The binder covered a largely hydrophobic stretch of β-strands, bordered by loops carrying charged residues, on the endonuclease/exonuclease/phosphatase domain-containing protein of Helobdella robusta. The sequence used may represent a single domain of this target.

Target sequence: GQKTAKNGVGIFVREPLAQEVLDIKRINSRLMWIKLRIEKQTMIIFSAYAPQTGKSEEMKNDFWTAFSDTISTIPKSETILIGGDLNGHVG

Starting minibinder, 63 residues: MSRRDRTYELEFAGGTIIIRLRDDRIEVEARAEPGIQFQLLGRNLSRSRSPSSSSFSFRLRRR

Predicted starting complex, target first:
């Protein structure tokens, strides 16, 4: 069956956590992240929606390249949590 | 000495993440619909791993 809960990316932050959001970046319609200050630490949370296997190789490659490039810019001391539909294929 | 417990909650497309601040650690729990994956990277190591169909959790040192 098809998954119906993956029409894009999004992050909704409840109070009081909204006050700890340091940055938000929407890279494209399939990839975004937020940066959170959790006391003395920084946590990056990605919301991602990988192209399904039926999409062009160019589109799939562009997505993973943007993802990889973005991660490479984040200090290794920071925690990255990635959530989303990362396989992109349905039966 | 004012290390208080706190709980943060956020939603993303397809799931919920709860961040709990404890005395000496930060506990992170993620719950998701089937087919949604979570991966953890950081702390000088990439520890990417297989997705959970319902939950995924880990701990960090609270600084």
């Amino acid at each position: 069956g098809q998954k119906t809960a993956k029409n894009g990316v999004g992050i909704f932050v409840r109070e009081p956590l909204a006050q700890e959001v340091l940055d938000i970046k929407r890279i494209n319609s399939r990839l975004m992240w937020i940066k959170l200050r959790i006391e003395k630490q920084t946590m990056i949370i990605f919301s991602a929606y990988a192209p399904q296997t039926g999409k062009s190789e160019e589109m799939k490659n562009d997505f993973w390249t943007a993802f990889s490039d973005t991660i490479s810019t984040i200090p290794k001391s920071e925690t990255i949590l990635i959530g989303g539909d990362l396989n992109g294929h349905v039966g | 000495m004012s290390r208080r417990d706190r709980t943060y909650e956020l939603e993303f497309a397809g799931g919920t993440i709860i961040i709990r601040l404890r005395d000496d650690r930060i506990e992170v729990e993620a719950r998701a619909e089937p087919g949604i994956q979570f991966q953890l990277l950081g702390r000088n190591l990439s520890r990417s791993r297989s997705p959970s169909s319902s939950s995924f959790s880990f701990r960090l040192r609270r600084r």

All structures were computational predictions, and all outcomes came from scoring their interfaces rather than from measurement.

In the starting model, the binder's first strand formed backbone hydrogen bonds near target F12, and its fourth strand did so along target I80 and I82. Binder L10, F12 and I17 lay against the intervening surface. Each mutant was made from, and compared with, the best design so far, termed the parent sequence. Mutations always refer to binder positions.

## Mutant 1

L10→Y/F12→M/L41→F scored far below the parent sequence. Originally, first-strand L10 packed against target V13, L17 and I45, binder F12 against target G83, and fourth-strand L41 against target I71, I80 and I82. The mutant could not be placed reliably. Replacing the leucines with aromatic rings may have crowded the interface, but no mutation was isolated.

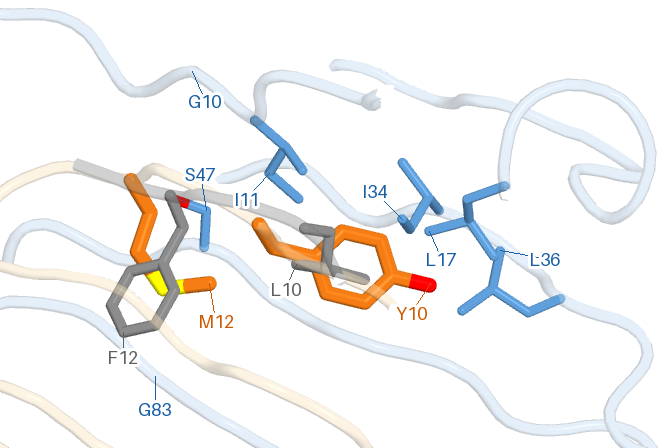
L10→Y/F12→M near target I11, L17, L36 and G83, with old side chains in gray, new ones in orange and target residues in blue. In every panel, a dashed line is a polar contact in that particular model; some don't hold up in repeat predictions, and the text doesn't count them.

## Mutant 2

R6→Q/F12→E/L41→S scored below the parent sequence. First-strand R6 had only grazed target P16, whereas binder F12 and L41 had supplied hydrophobic packing. Exchanging these for charged and small polar side chains plausibly removed that packing, although the mutant's placement was too uncertain to tell.

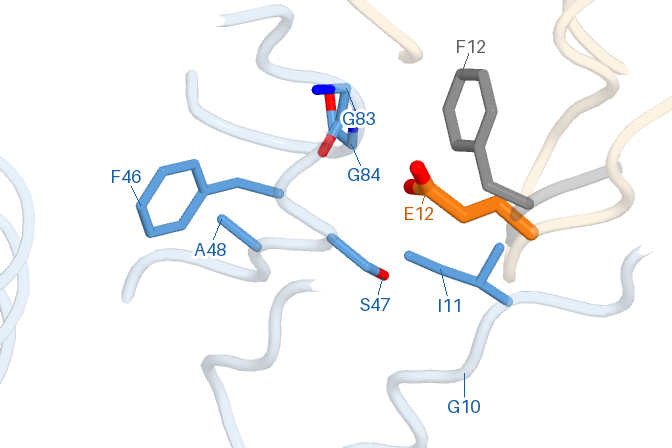
F12→E with target I11, S47, G83 and G84.

## Mutant 3

The single mutation I17→W scored below the parent sequence. From the second strand, I17 had rested on target I45 and L81. No dependable arrangement emerged with tryptophan, suggesting that its bulky indole fitted poorly between the two proteins.

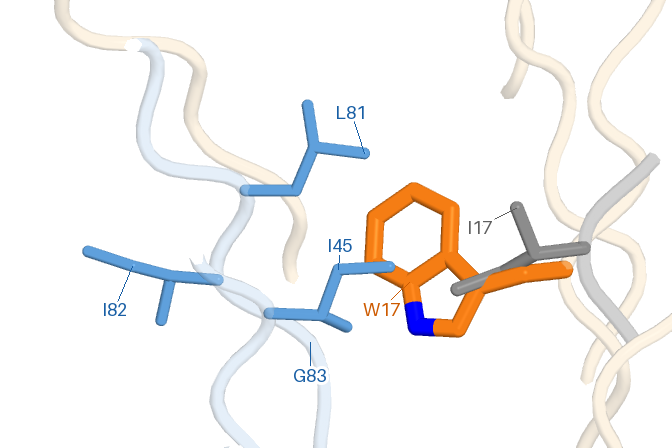
I17→W with target I45, L81, I82 and G83.

## Mutant 4

E9→V/R62→H scored about level with the parent sequence and was not kept. Salt bridges from first-strand E9 to target R14 and from C-terminal R62 to target E39 disappeared. The binder shifted, bringing its R3 against target E39 and its L10 against target I11. Either the bridges contributed little or the new contacts compensated.

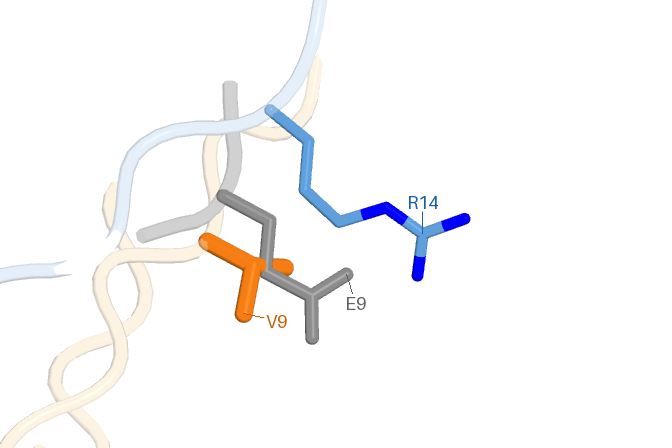
E9→V with target R14.

## Mutant 5

F12→L/Q37→E/R61→P scored above the parent sequence and replaced it. Where binder F12 had packed on target G83, L12 also reached I11 and S47, perhaps because a branched aliphatic group fitted this surface better than a flat ring. In the sixth strand, P61 made a backbone hydrogen bond to target Q41, which R61 had only brushed. Loop residue E37 lost the glutamine's hydrogen bonds to target G84 and N87 and its packing on L86. The binder also shifted, and the gain could not be assigned to any one mutation.

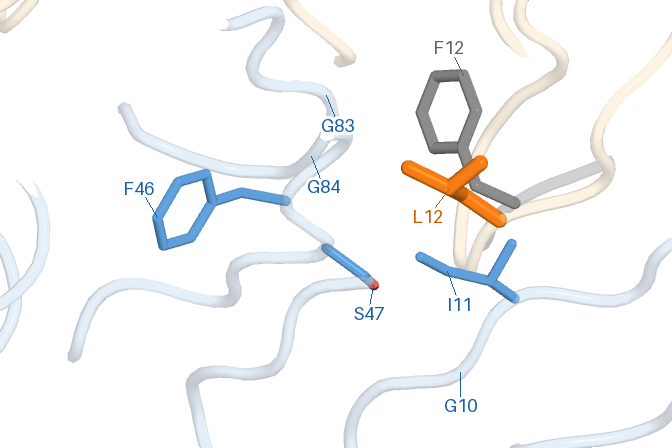
F12→L with target I11, S47 and G83.

## Mutant 6

With L45→M, the score was essentially unchanged, and the parent sequence stayed. This loop position moved from target I71 and I82 to target L81, while binder F58 lost contact with L81. One hydrophobic arrangement apparently served as well as the other.

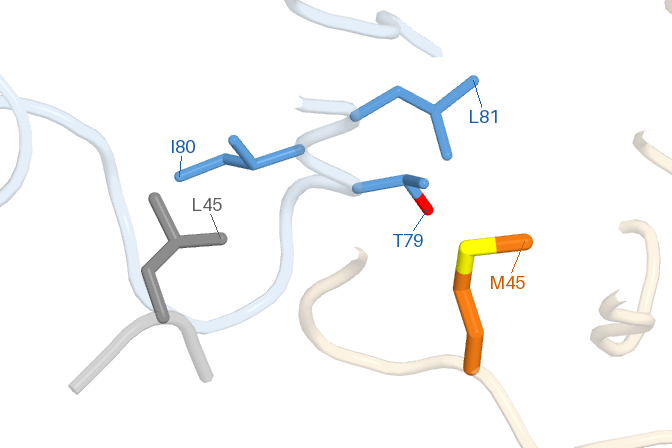
L45→M with target T79, I80 and L81, the old binder superposed on the new pose.

## Mutant 7

R43→D scored on a par with the parent sequence and was set aside. Fourth-strand R43 had hydrogen-bonded to the backbone of target I74 and P75 and packed on K76 and I80. The shorter aspartate scarcely reached the target, but a shift brought binder L12 and I17 onto target I45, possibly offsetting the loss.

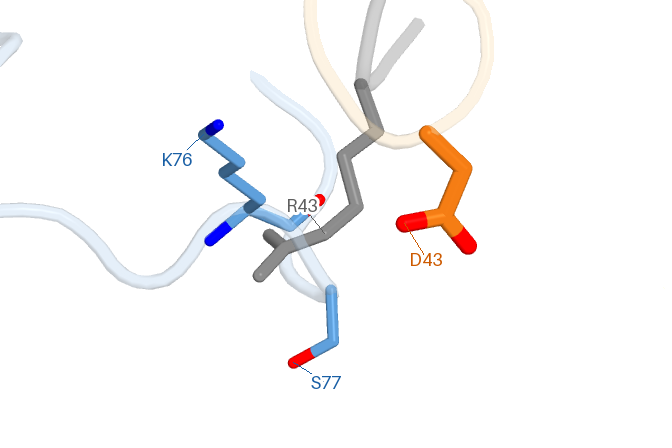
R43→D with target K76 and S77, the old binder superposed on the new pose.

## Mutant 8

I17→M/R49→K scored below the parent sequence. M17 packed on target I45 and L81, where I17 now made only light contact with the target, and loop residue K49 lost the arginine's marginal contact with target L86 and N87. Elsewhere, binder L10 left target I45 and binder Y8 left target I38. The longer methionine may have gained its packing at the first strand's expense.

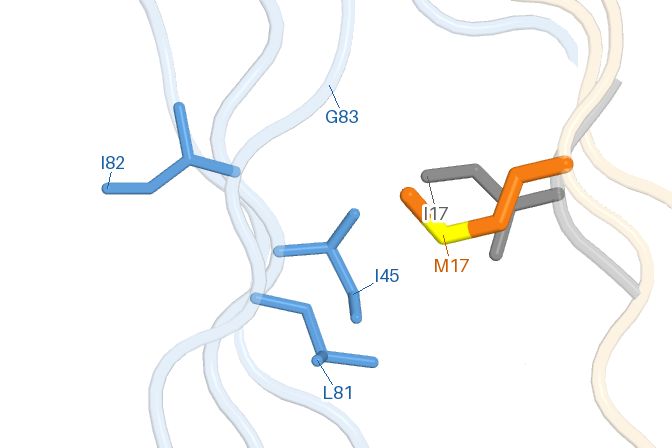
I17→M with target I45, L81, I82 and G83.

## Mutant 9

L40→Q/R62→K produced a score far below that of the parent sequence. Fourth-strand Q40 packed on target L81, which L40 had only skimmed, but K62 lost the salt bridge to target E39. Binder Q39 also lost its backbone pairing with target G84, and binder L10 its packing on target I45. Since mutant 4 had tolerated losing the bridge, these wider disruptions seemed the likelier cause.

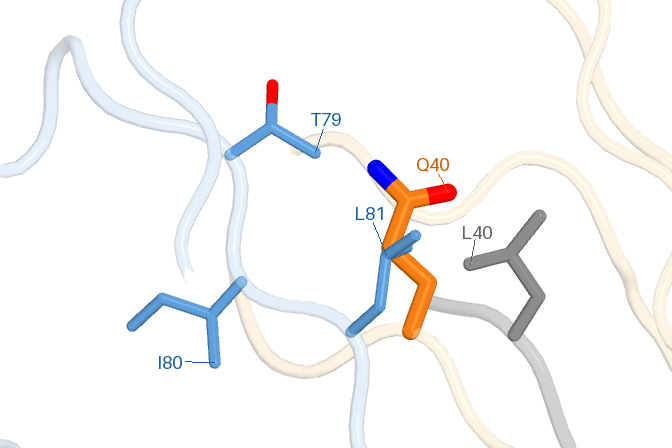
L40→Q with target T79, I80 and L81, the old binder superposed on the new pose.

## Mutant 10

Y8→M/E9→L/R63→H scored much like the parent sequence and was not carried forward. Although the binder shifted, first-strand M8 preserved the tyrosine's packing on target L17 and I38, suggesting that a ring was unnecessary there. Binder positions 9 and 63 made only glancing contacts before and after.

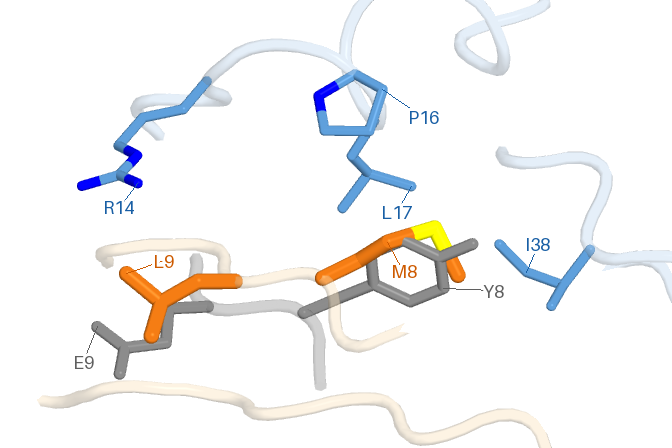
Y8→M/E9→L with target R14, P16, L17 and I38.

## Mutant 11

A13→V/F38→P/L41→Y scored far below the parent sequence. Loop residue V13 gained packing on target G84, while P38 largely lost the phenylalanine's coverage of target G83 and G84. Y41 kept its backbone bond to target I82 but packed on I82 and V90 instead of L86. Glycines leave backbone exposed for a ring to lie on, so removing F38 was a plausible, though unisolated, cause.

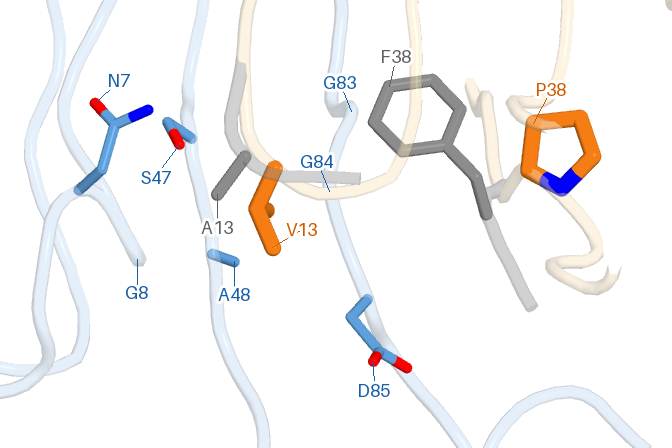
A13→V/F38→P with target G8, S47, G83 and G84.

## Mutant 12

For L10→E/E11→Y, the score fell far below that of the parent sequence. L10 had packed on target I11, L17 and I45, whereas E10 made no persistent contact. Y11 lost the backbone pairing with target F12, and the binder moved so that its G14 and G15 paired with target G8 and G10. The cost of burying a carboxylate among hydrophobic residues may have displaced the first strand.

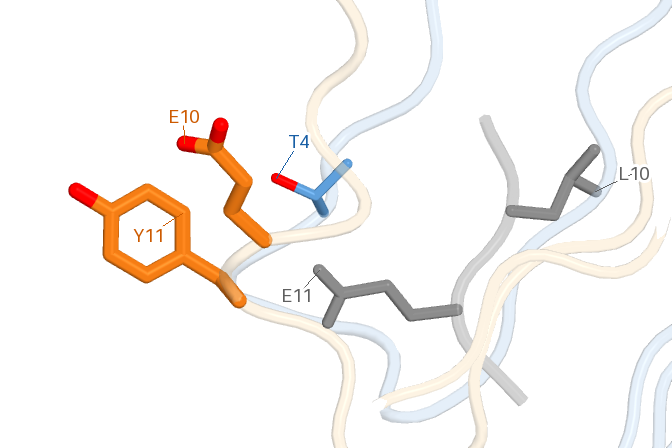
L10→E/E11→Y with target T4, the old binder superposed on the new pose.

## Mutant 13

E11→N scored about the same as the parent sequence, which was retained. Asparagine kept both the backbone hydrogen bond and the packing with target F12, suggesting that this position did not need a negative charge.

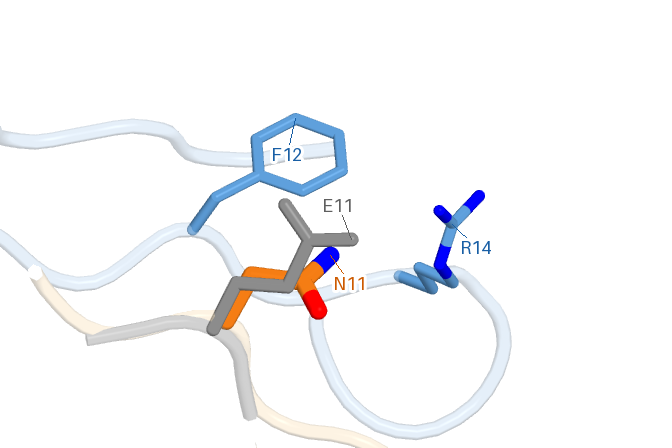
E11→N with target F12 and R14.

## Mutant 14

On its own, A13→E scored below the parent sequence. Like alanine, glutamate only brushed the target loop around G8 and G10, and the distant bond from binder P61 to target Q41 was lost. A charge without a partner may have been unfavorable, but the local contacts gave no clear explanation.

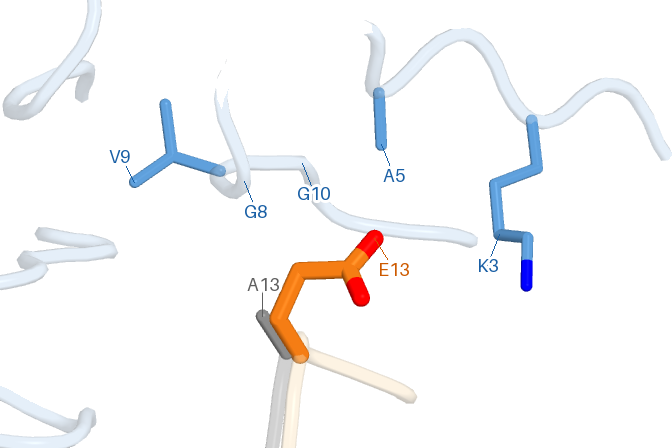
A13→E with target A5, G8, V9 and G10.

## Mutant 15

Q39→I/L60→V/R62→Q scored below the parent sequence. Fourth-strand I39 preserved the backbone bond to target G84 and the packing on L86. Sixth-strand V60 contacted target Q41 instead of T79, and Q62 lost the arginine's salt bridge and packing with target E39. The lost contacts thus lay near the binder's C terminus.

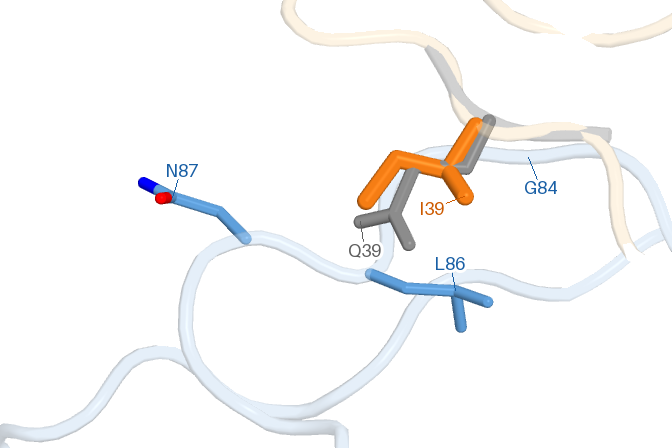
Q39→I with target G84, L86 and N87.

## Mutant 16

Q39→I alone scored above the parent sequence and was carried forward. I39 still packed on target L86, but its backbone partner changed from target G84 to I82 as the binder shifted. Binder E9 gained backbone pairing with target R14, and binder L12 and I17 packed on target I45. Isoleucine favors strands and may have suited the neighboring leucine better than glutamine did. The comparison implicated L60→V, R62→Q or both in the decline of mutant 15.

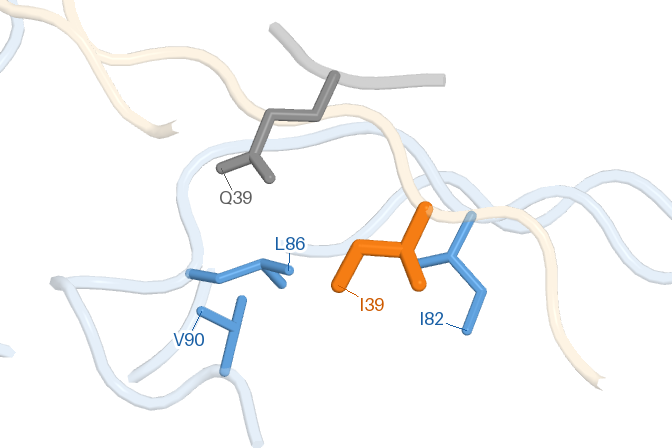
Q39→I with target I82, L86 and V90, the old binder superposed on the new pose.

## Mutant 17

A13→T/F56→T scored above the parent sequence and took its place. T13 retained alanine's backbone pairing with target G10, added a further hydrogen bond to that residue's backbone, and packed on target V9. The binder shifted again, and its E9 lost contact with target R14. Threonine's hydroxyl and methyl groups plausibly suited this loop. Binder loop position 56 had no stable target contact in either form, although an indirect contribution could not be excluded.

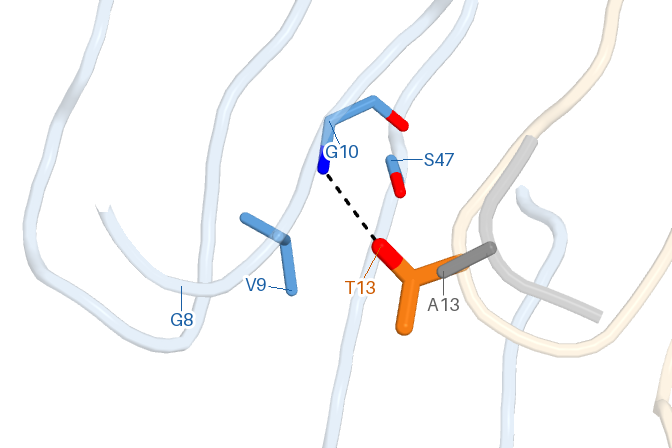
A13→T with target G8, V9, G10 and S47.

## Final design and target preferences

Mutant 17 was the best design overall. It carried F12→L/A13→T/Q37→E/Q39→I/F56→T/R61→P, scored far above the starting design and had a confidently predicted interface.

Final sequence: MSRRDRTYELELTGGTIIIRLRDDRIEVEARAEPGIEFILLGRNLSRSRSPSSSSTSFRLPRR

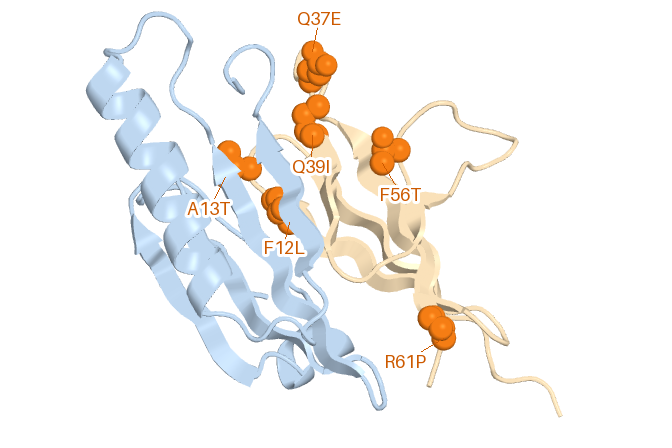
The final complex, with the target in pale blue, the binder in pale orange and side chains differing from the start as orange spheres.

The predictions favored a binder that paired with the target's backbone on both sides of a hydrophobic center. In the final model, binder E11 and T13 paired with target F12 and G10, while binder I39, L41 and R43 paired with target G84, I82 and I80, a register that had varied between models.

Aliphatic side chains were favored at binder position 10, against target V13, L17, L36 and I45, at position 12, against I11, S47 and G83, and at position 39, against L86. Of the retained mutations, only Q39→I was shown to help by itself. The best design also had a small polar threonine at position 13 and kept I17, L41 and the F38 ring over target G83 and G84. At the rim, binder R62 paired with target E39, and its replacements, never tested alone, gave mixed results. Binder positions 8, 9, 43, 45 and 63 tolerated the substitutions tried, and position 11 accepted asparagine.

The predictions disfavored tryptophan at binder position 17 and glutamate at 13. Combined mutants argued, less directly, against charge at 10 or 12, aromatic rings at 10 or 41, proline at 38 and glutamine at 40. Added local packing was generally not rewarded when L10 or F38 lost its hold on the target.